Q: The target is a DUF3263 domain-containing protein from Amnibacterium flavum.

Target sequence: MEDMLPPEELSLLTFQDTHPQHRGAKEAAIRTRFGIGSARFYQRVHSLVRRPDVVAEYPQLAFRILRLEESAEHRREERSRMRRVA

Starting nanobody, numbered sequentially: QVQLVESGGGLVQAGGSLRLSCAASGFTSDDDEFYWYRQAPGKEREWVAAILESLGLTRYADSVKGRFTISRDNAKNTVYLQMNSLKPEDTAVYYCNVGVVVGGVATENYWGQGTQVTVSA

Predicted structure:
Amino acid sequence: MEDMLPPEELSLLTFQDTHPQHRGAKEAAIRTRFGIGSARFYQRVHSLVRRPDVVAEYPQLAFRILRLEESAEHRREERSRMRRVA
Amino acid sequence: QVQLVESGGGLVQAGGSLRLSCAASGFTSDDDEFYWYRQAPGKEREWVAAILESLGLTRYADSVKGRFTISRDNAKNTVYLQMNSLKPEDTAVYYCNVGVVVGGVATENYWGQGTQVTVSA
């Protein structure tokens, strides 16, 4: 009954989990491994970790990726605050 | 090394409440990810709730959303699961799990021994 995440979608999540920082080499690897640009890659990852069935099947993987997104948002807010002070 | 000890389980009638505790010993930080899982007889272990205190992140399985609340007391190094409006289908052994994070990287995963929750009709 469709409870398992397809292997290609799981590969997107595991790649993000093992390569959390965005660097030039990551962008090239995304294109090579998945045939998509980095923007589409992040859009798909963002969507996947918010699906209830994905979170139920791979809760720790999904939560680690959610942590990365929340940490990035927190750093953006800190930089915005610091620019206003400077 | 982290050791986890769950407590607070027991027998309760449907509609009742229980509060589970997961006491952690050893080095943990507010960046560690804590999880509650449960396993009913003859079923696979399923995820129930997760918390990352440092970023204020909590998540819940759809089956418990609105009824269960996960929280953490960093001073006591203890994670709680407040379970309200309990149903017979909540009957299971409840397990605490921690994903230890060092320098932003998940390194190790530890399980407690579990505490039995039984909800009678």

A: All structures and binding outcomes here are computed, not measured.

Q: I need a binder at least as good as the starting design. Does Glu33Arg/Asn97Leu clear that bar?

A: No, it is predicted to fall far short, with no reliable placement. Originally, binder Glu33 forms a salt bridge with target Arg67, and Asn97 hydrogen-bonds to target Gln60. Arginine may repel Arg67, and leucine's side chain cannot hydrogen-bond.

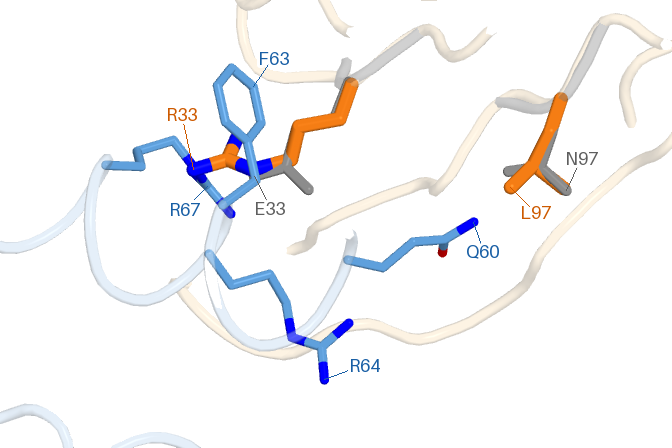
Glu33Arg/Asn97Leu overlaid on the earlier pose near target Gln60 and Arg67, with old side chains gray, new ones orange and target residues blue. Here and below, any dashes link polar atoms that lie close in one sampled model; the text follows the consensus of the predictions, so the two can differ.

Q: Is Tyr35Gly/Ile51Glu harmful or helpful to the complex?

A: Very harmful, by prediction, leaving the pose uncertain. Binder Tyr35 rests against target Pro59, Gln60 and Phe63, while Ile51 only grazes Phe63. Losing the ring probably leaves a gap, though the new charge may also hurt.

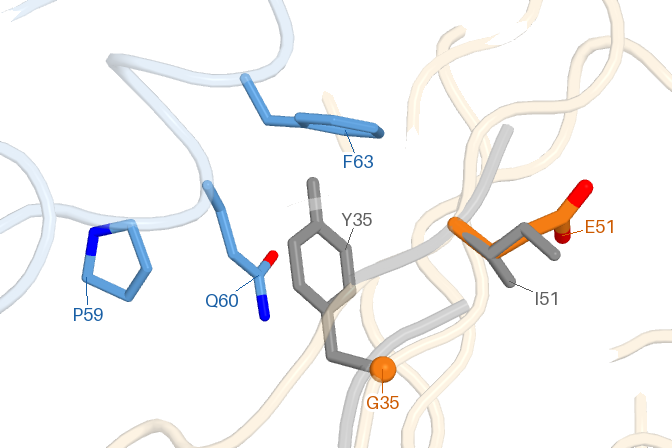
Tyr35Gly/Ile51Glu overlaid on the earlier pose beside target Pro59, Gln60 and Phe63.

Q: Is Leu52Val/Gly99Glu/Gly103Asn neutral for binding?

A: No, it is predicted to be beneficial, and becomes the working design. In CDR3, Glu99 meets target Gln60 and forms a salt bridge with Arg64, where glycine had no steady contact. That pairing plausibly helps, but is not tested alone. Val52 keeps leucine's contacts with target Phe63 and Arg67, and position 103 still makes no lasting contact.

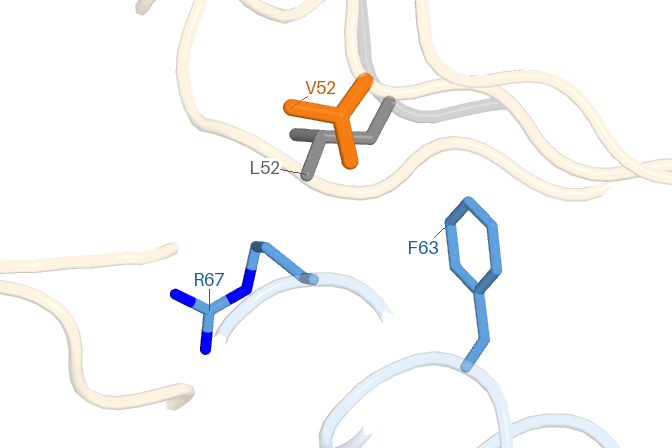
Leu52Val beside target Phe63 and Arg67.

Q: Is Asp31Ser/Leu55Phe/Arg59Tyr a better binder than the working design?

A: No, it is expected to be far poorer, with no dependable pose. Binder Leu55 lies along target Glu70, Ser71 and His74, Arg59 against Phe63 and Leu66, and Asp31 brushes Arg67. The new rings may fit these helical surfaces badly.

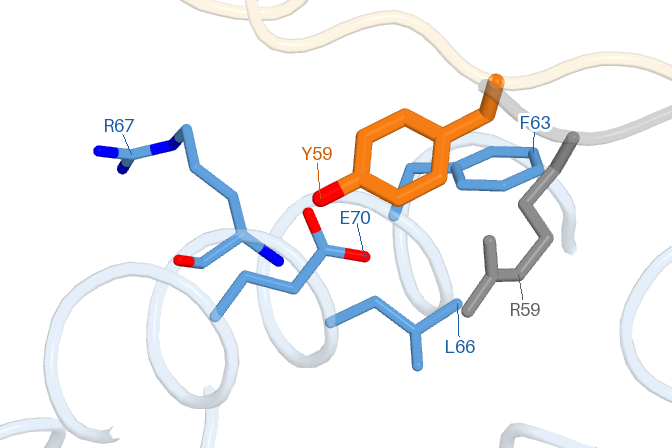
Arg59Tyr near target Phe63, Leu66, Arg67 and Glu70.

Q: Does Glu33Leu/Gly104Asp at least match the working design?

A: Yes, it is predicted to surpass it, and takes its place. Leu33 gives up the salt bridge to target Arg67 but still contacts Phe63, Arg64 and Arg67; a ring and the hydrocarbon stems of arginines can suit leucine. Position 104 trades a backbone hydrogen bond to target Arg67 for a hydrogen bond to Gln21, and binder Val105 reaches target Pro20. Either substitution could explain the gain.

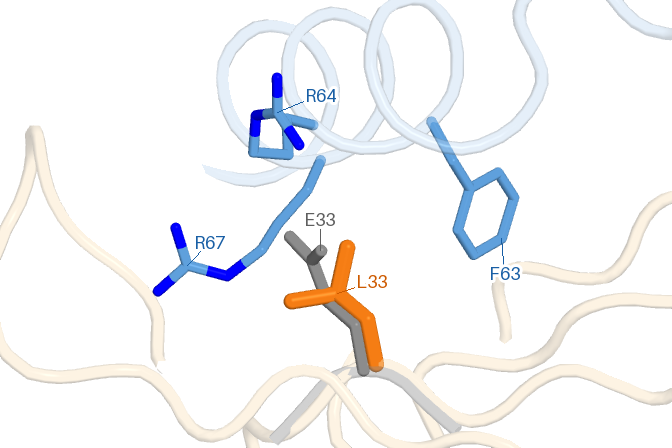
Glu33Leu among target Phe63, Arg64 and Arg67.

Q: Does Ile51Leu/Glu99Val help or harm?

A: It harms predicted binding. Position 51 still only skims target Phe63, but Val99 loses the salt bridge to Arg64, and binder Asp104 leaves target Gln21 for Arg67. This suggests that the acid at 99 matters.

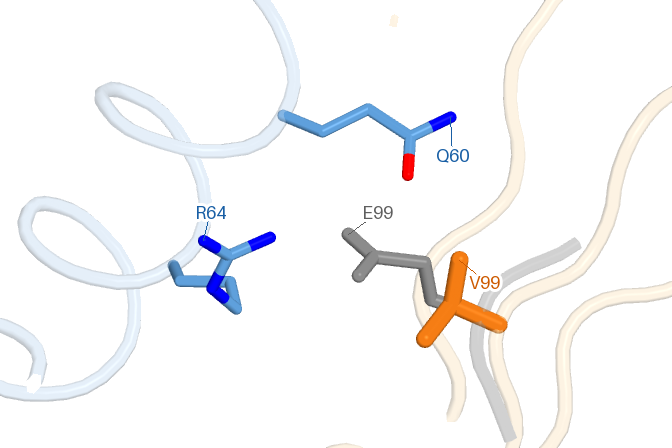
Glu99Val beside target Gln60 and Arg64.

Q: Is Tyr35Leu/Leu57Asp/Asn109Ala a neutral change?

A: No, it is predicted to be severely detrimental, and no clear pose emerges. It removes the binder's Tyr35 ring and Asn109's hydrogen bond to target Gln60. It also puts a charge where Leu57 meets target Phe63, Leu66 and Arg67, a probably costly place to bury one.

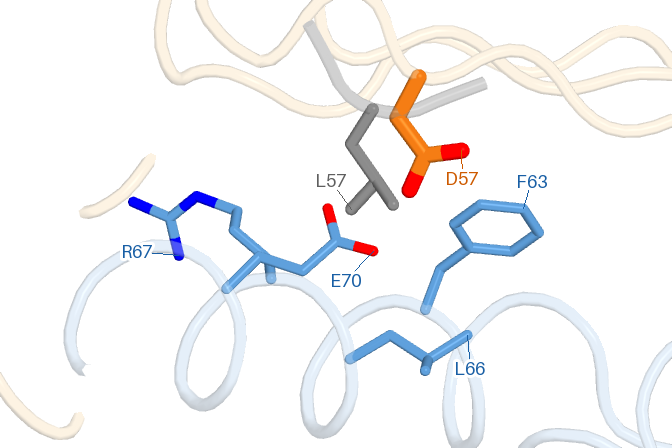
Leu57Asp near target Phe63, Leu66, Arg67 and Glu70.

Q: Does Tyr35Asn/Leu57Gly bind better than the working design?

A: No, far worse in the prediction, and the pose shifts. Asn35 hydrogen-bonds to target Gln60 but loses tyrosine's contact with Phe63, while Gly57 retains almost none of leucine's contacts. The polar bond apparently cannot replace that hydrophobic surface.

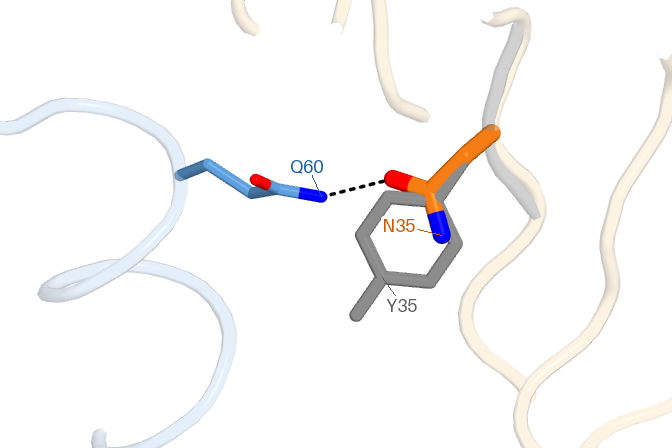
Tyr35Asn beside target Gln60, with the old binder overlaid on the new pose.

Q: Does Ala50Tyr/Val101Trp hold up against the working design?

A: No, it is predicted to fall far short, without a trustworthy placement. Binder Ala50 sits against target Phe63 and Val101 against Arg67, so large rings may crowd either site.

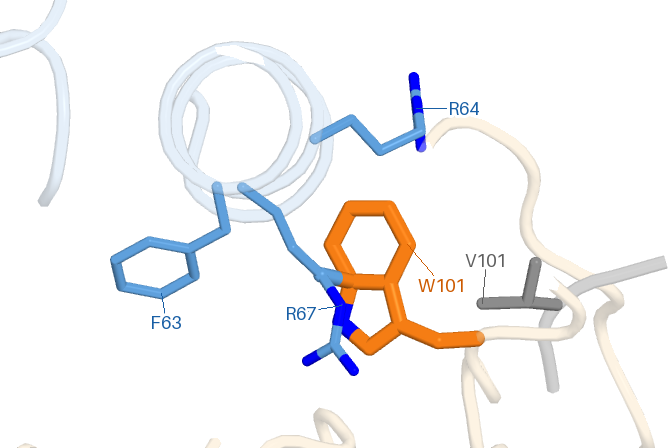
Val101Trp near target Phe63, Arg64 and Arg67.

Q: Is Ala50Phe/Asp104Val helpful or harmful?

A: Very harmful, as modelled. Phe50 still touches target Phe63, but the pose moves and binder Leu33, Val52 and Leu57 all lose that ring, suggesting crowding. Val104 also gives up the hydrogen bond to target Gln21 and merely brushes Thr18.

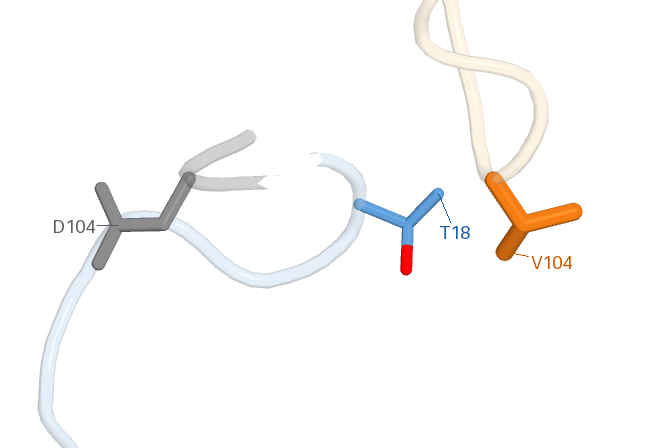
Asp104Val near target Thr18, with the old binder overlaid on the new pose.

Q: Does Leu33Val/Tyr35Val/Val52Met leave binding unchanged?

A: No, predicted binding drops sharply and the pose is unresolved. All three binder positions touch target Phe63 in the working design. The replacements are hydrophobic, so shape may matter as much as greasiness.

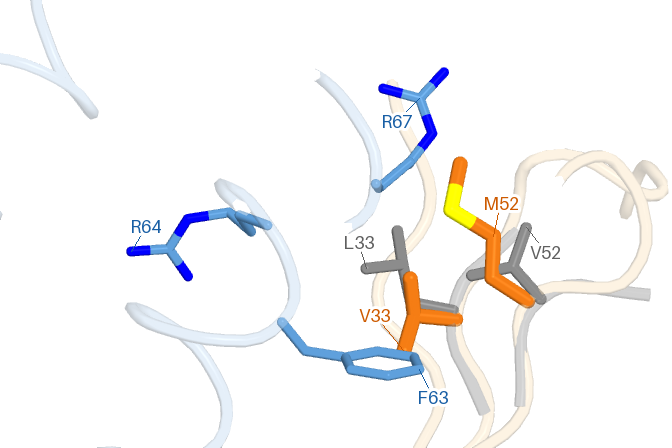
Leu33Val/Val52Met overlaid on the earlier pose near target Phe63, Arg64 and Arg67.

Q: Is Tyr35His/Ser54Asn the better binder?

A: No, it is predicted to be much poorer, with no convincing pose. Binder Ser54 has no steady contact, so suspicion falls on histidine, whose smaller, more polar ring may cover target Gln60 and Phe63 poorly.

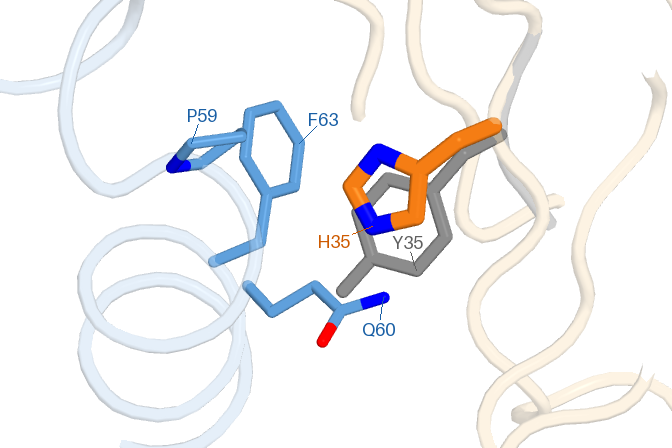
Tyr35His beside target Pro59, Gln60 and Phe63.

Q: Does Tyr35His/Arg59Ile reach the working design's level?

A: No, it is expected to fall far below, again without a settled pose. Isoleucine removes a like-charge approach between binder Arg59 and target Arg50, but also replaces a side chain that touches Phe63. Histidine at 35 is common to this step and the previous one, strengthening the suspicion.

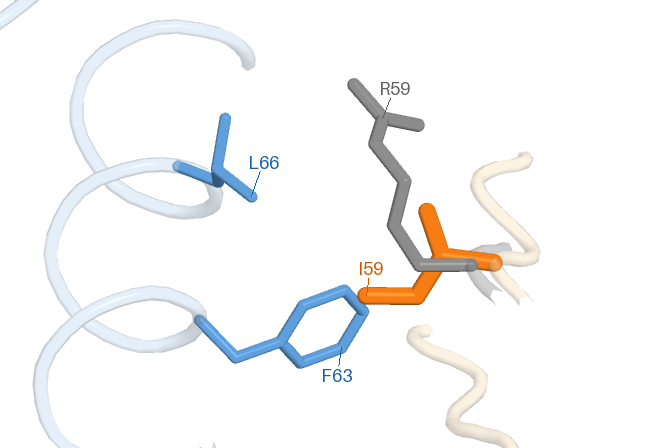
Arg59Ile overlaid on the earlier pose near target Phe63 and Leu66.

Q: Does Leu33Glu/Val52Leu harm or help the complex?

A: It does great harm in the prediction. Both are returns to starting residues. Glu33 regains the salt bridge to target Arg67 but loses leucine's close fit against Phe63, Arg64 and Arg67, while Leu52 still touches Phe63. Binder Leu57 and Val101 also lose contacts. Nonpolar coverage at 33 may be worth more than the charge pair, though position 52 could contribute.

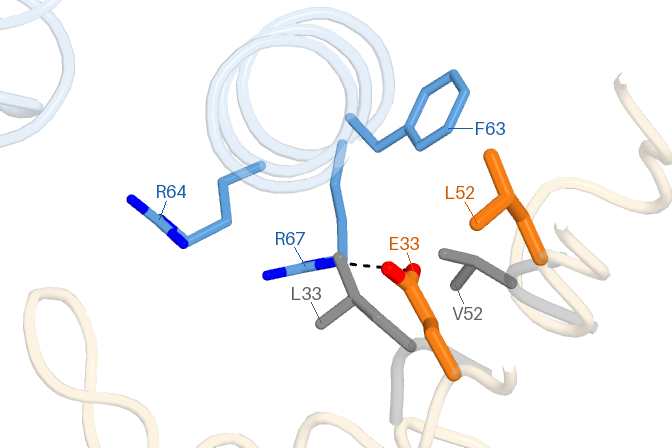
Leu33Glu/Val52Leu near target Phe63, Arg64 and Arg67.

Q: Is Leu33Ile/Leu55Val/Leu57Ile neutral?

A: Yes, roughly neutral by prediction, and the working design stays. Ile33 keeps the same partners, Val55 swaps target His74 for Ser71, and Ile57 swaps target Arg67 for Glu70. Similar aliphatic side chains seem able to cover this helix comparably.

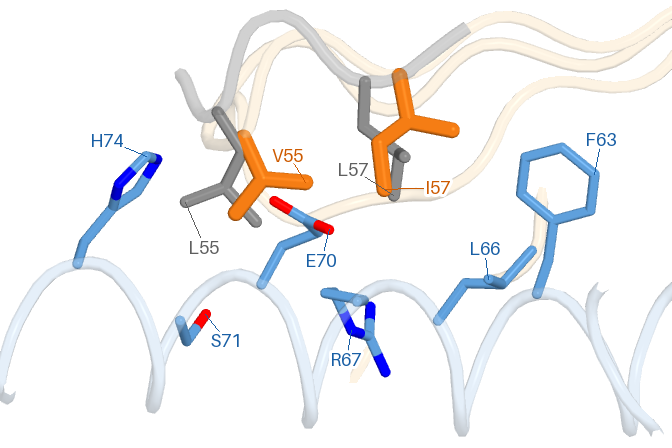
Leu55Val/Leu57Ile along the target helix from Phe63 to His74.

Q: Does Ala50Leu/Ala106Val make a better binder?

A: Yes, it is predicted to bind better, and is carried forward. Leu50 contacts target Phe63 as alanine did, while binder Trp47 gains that ring and Val52 and Leu57 lose it. Leucine may fill the space better without an aromatic's rigid bulk. Position 106 has no steady contact before or after, though an indirect effect is possible, since nearby Asp104 now touches target Leu68.

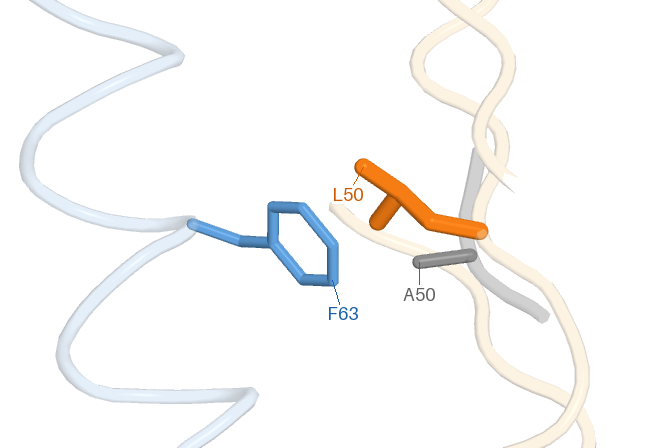
Ala50Leu against target Phe63.

Q: Is Leu33Pro/Tyr35Met/Asn97Ile at least as good as the working design?

A: No, it is predicted to be far worse, and cannot be placed reliably. It removes the binder's Tyr35 ring and Asn97's hydrogen bond to target Gln60, while proline may distort the backbone facing Phe63 and Arg67.

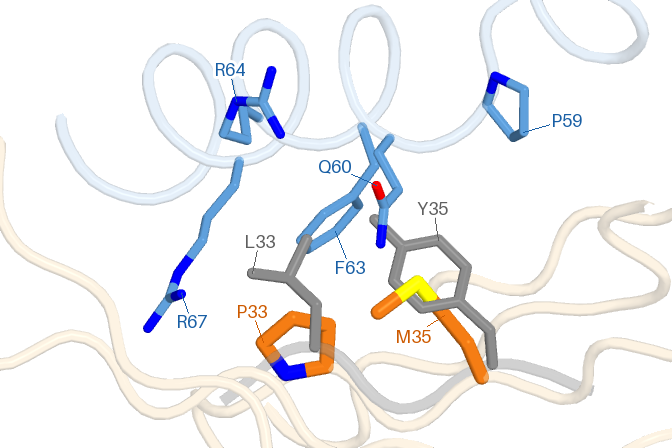
Leu33Pro/Tyr35Met near target Gln60, Phe63 and Arg67.

Q: Is Arg59Met/Asp104Leu good or bad for the complex?

A: Bad, according to the prediction. Met59 keeps the contact with target Phe63. Leu104 loses aspartate's hydrogen bond to target Gln21 and its contact with Leu68, making a backbone hydrogen bond to Arg67 instead. That exchange is the likelier cause.

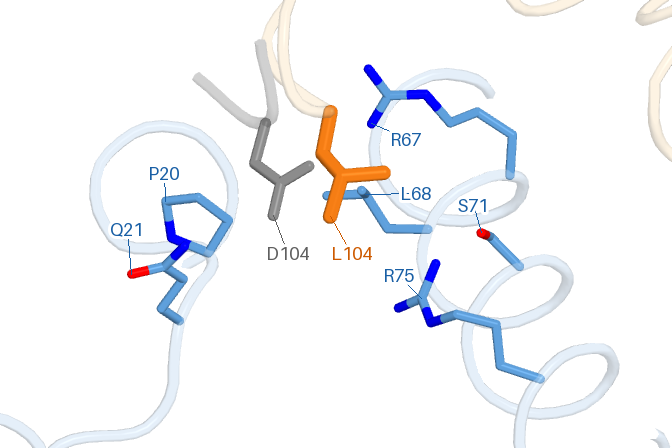
Asp104Leu near target Gln21, Arg67 and Leu68.

Q: Is Leu50Tyr/Val105Leu a neutral change?

A: No, it is predicted to be strongly detrimental. Position 50 leaves target Phe63 and hydrogen-bonds to Ser38 and the Ala39 backbone, while position 105 leaves Pro20 and only grazes Arg40. The binder has moved to another surface, perhaps because tyrosine does not fit beside Phe63.

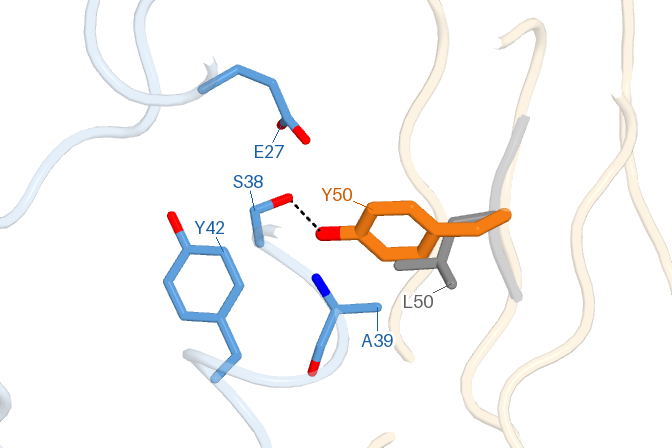
Leu50Tyr near target Ser38 and Ala39, with the old binder overlaid on the new pose.

Q: Which design is best overall?

A: The one carrying Glu33Leu/Ala50Leu/Leu52Val/Gly99Glu/Gly103Asn/Gly104Asp/Ala106Val. It is predicted to bind far better than the start, with a confidently modelled interface.

Final sequence: QVQLVESGGGLVQAGGSLRLSCAASGFTSDDDLFYWYRQAPGKEREWVALIVESLGLTRYADSVKGRFTISRDNAKNTVYLQMNSLKPEDTAVYYCNVEVVVNDVVTENYWGQGTQVTVSA

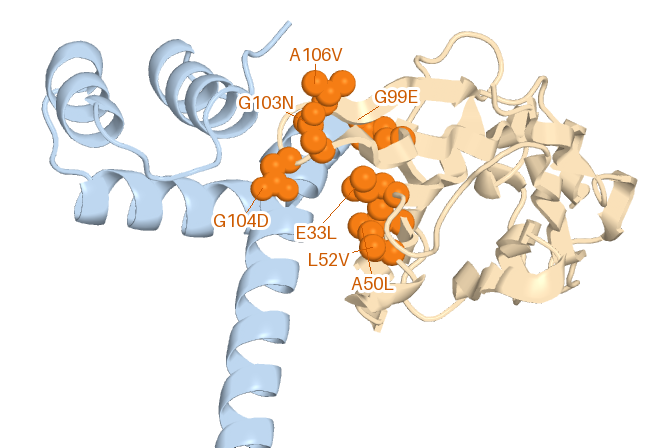
The final complex, with the target pale blue, the binder pale orange and side chains that differ from the start as orange spheres.

Q: What does this target want from a binder?

A: The predictions favor a fitted, largely nonpolar surround for target Phe63, supplied by binder Leu33, Tyr35, Trp47, Leu50 and Arg59. Aliphatic residues at binder positions 52, 55, 57 and 101 cover the helix from target Leu66 to His74, while binder Tyr37 and Trp47 meet target Pro59.

They also favor specific polar partners from CDR3: Asn97 and Asn109 for target Gln60, Glu99 for target Arg64, and Asp104 for target Gln21.

They disfavor replacing binder Tyr35, aromatic rings at 50, charge or glycine at 57, and hydrophobic residues at 97, 99 or 104. Every step changes several residues together, so each preference remains an inference.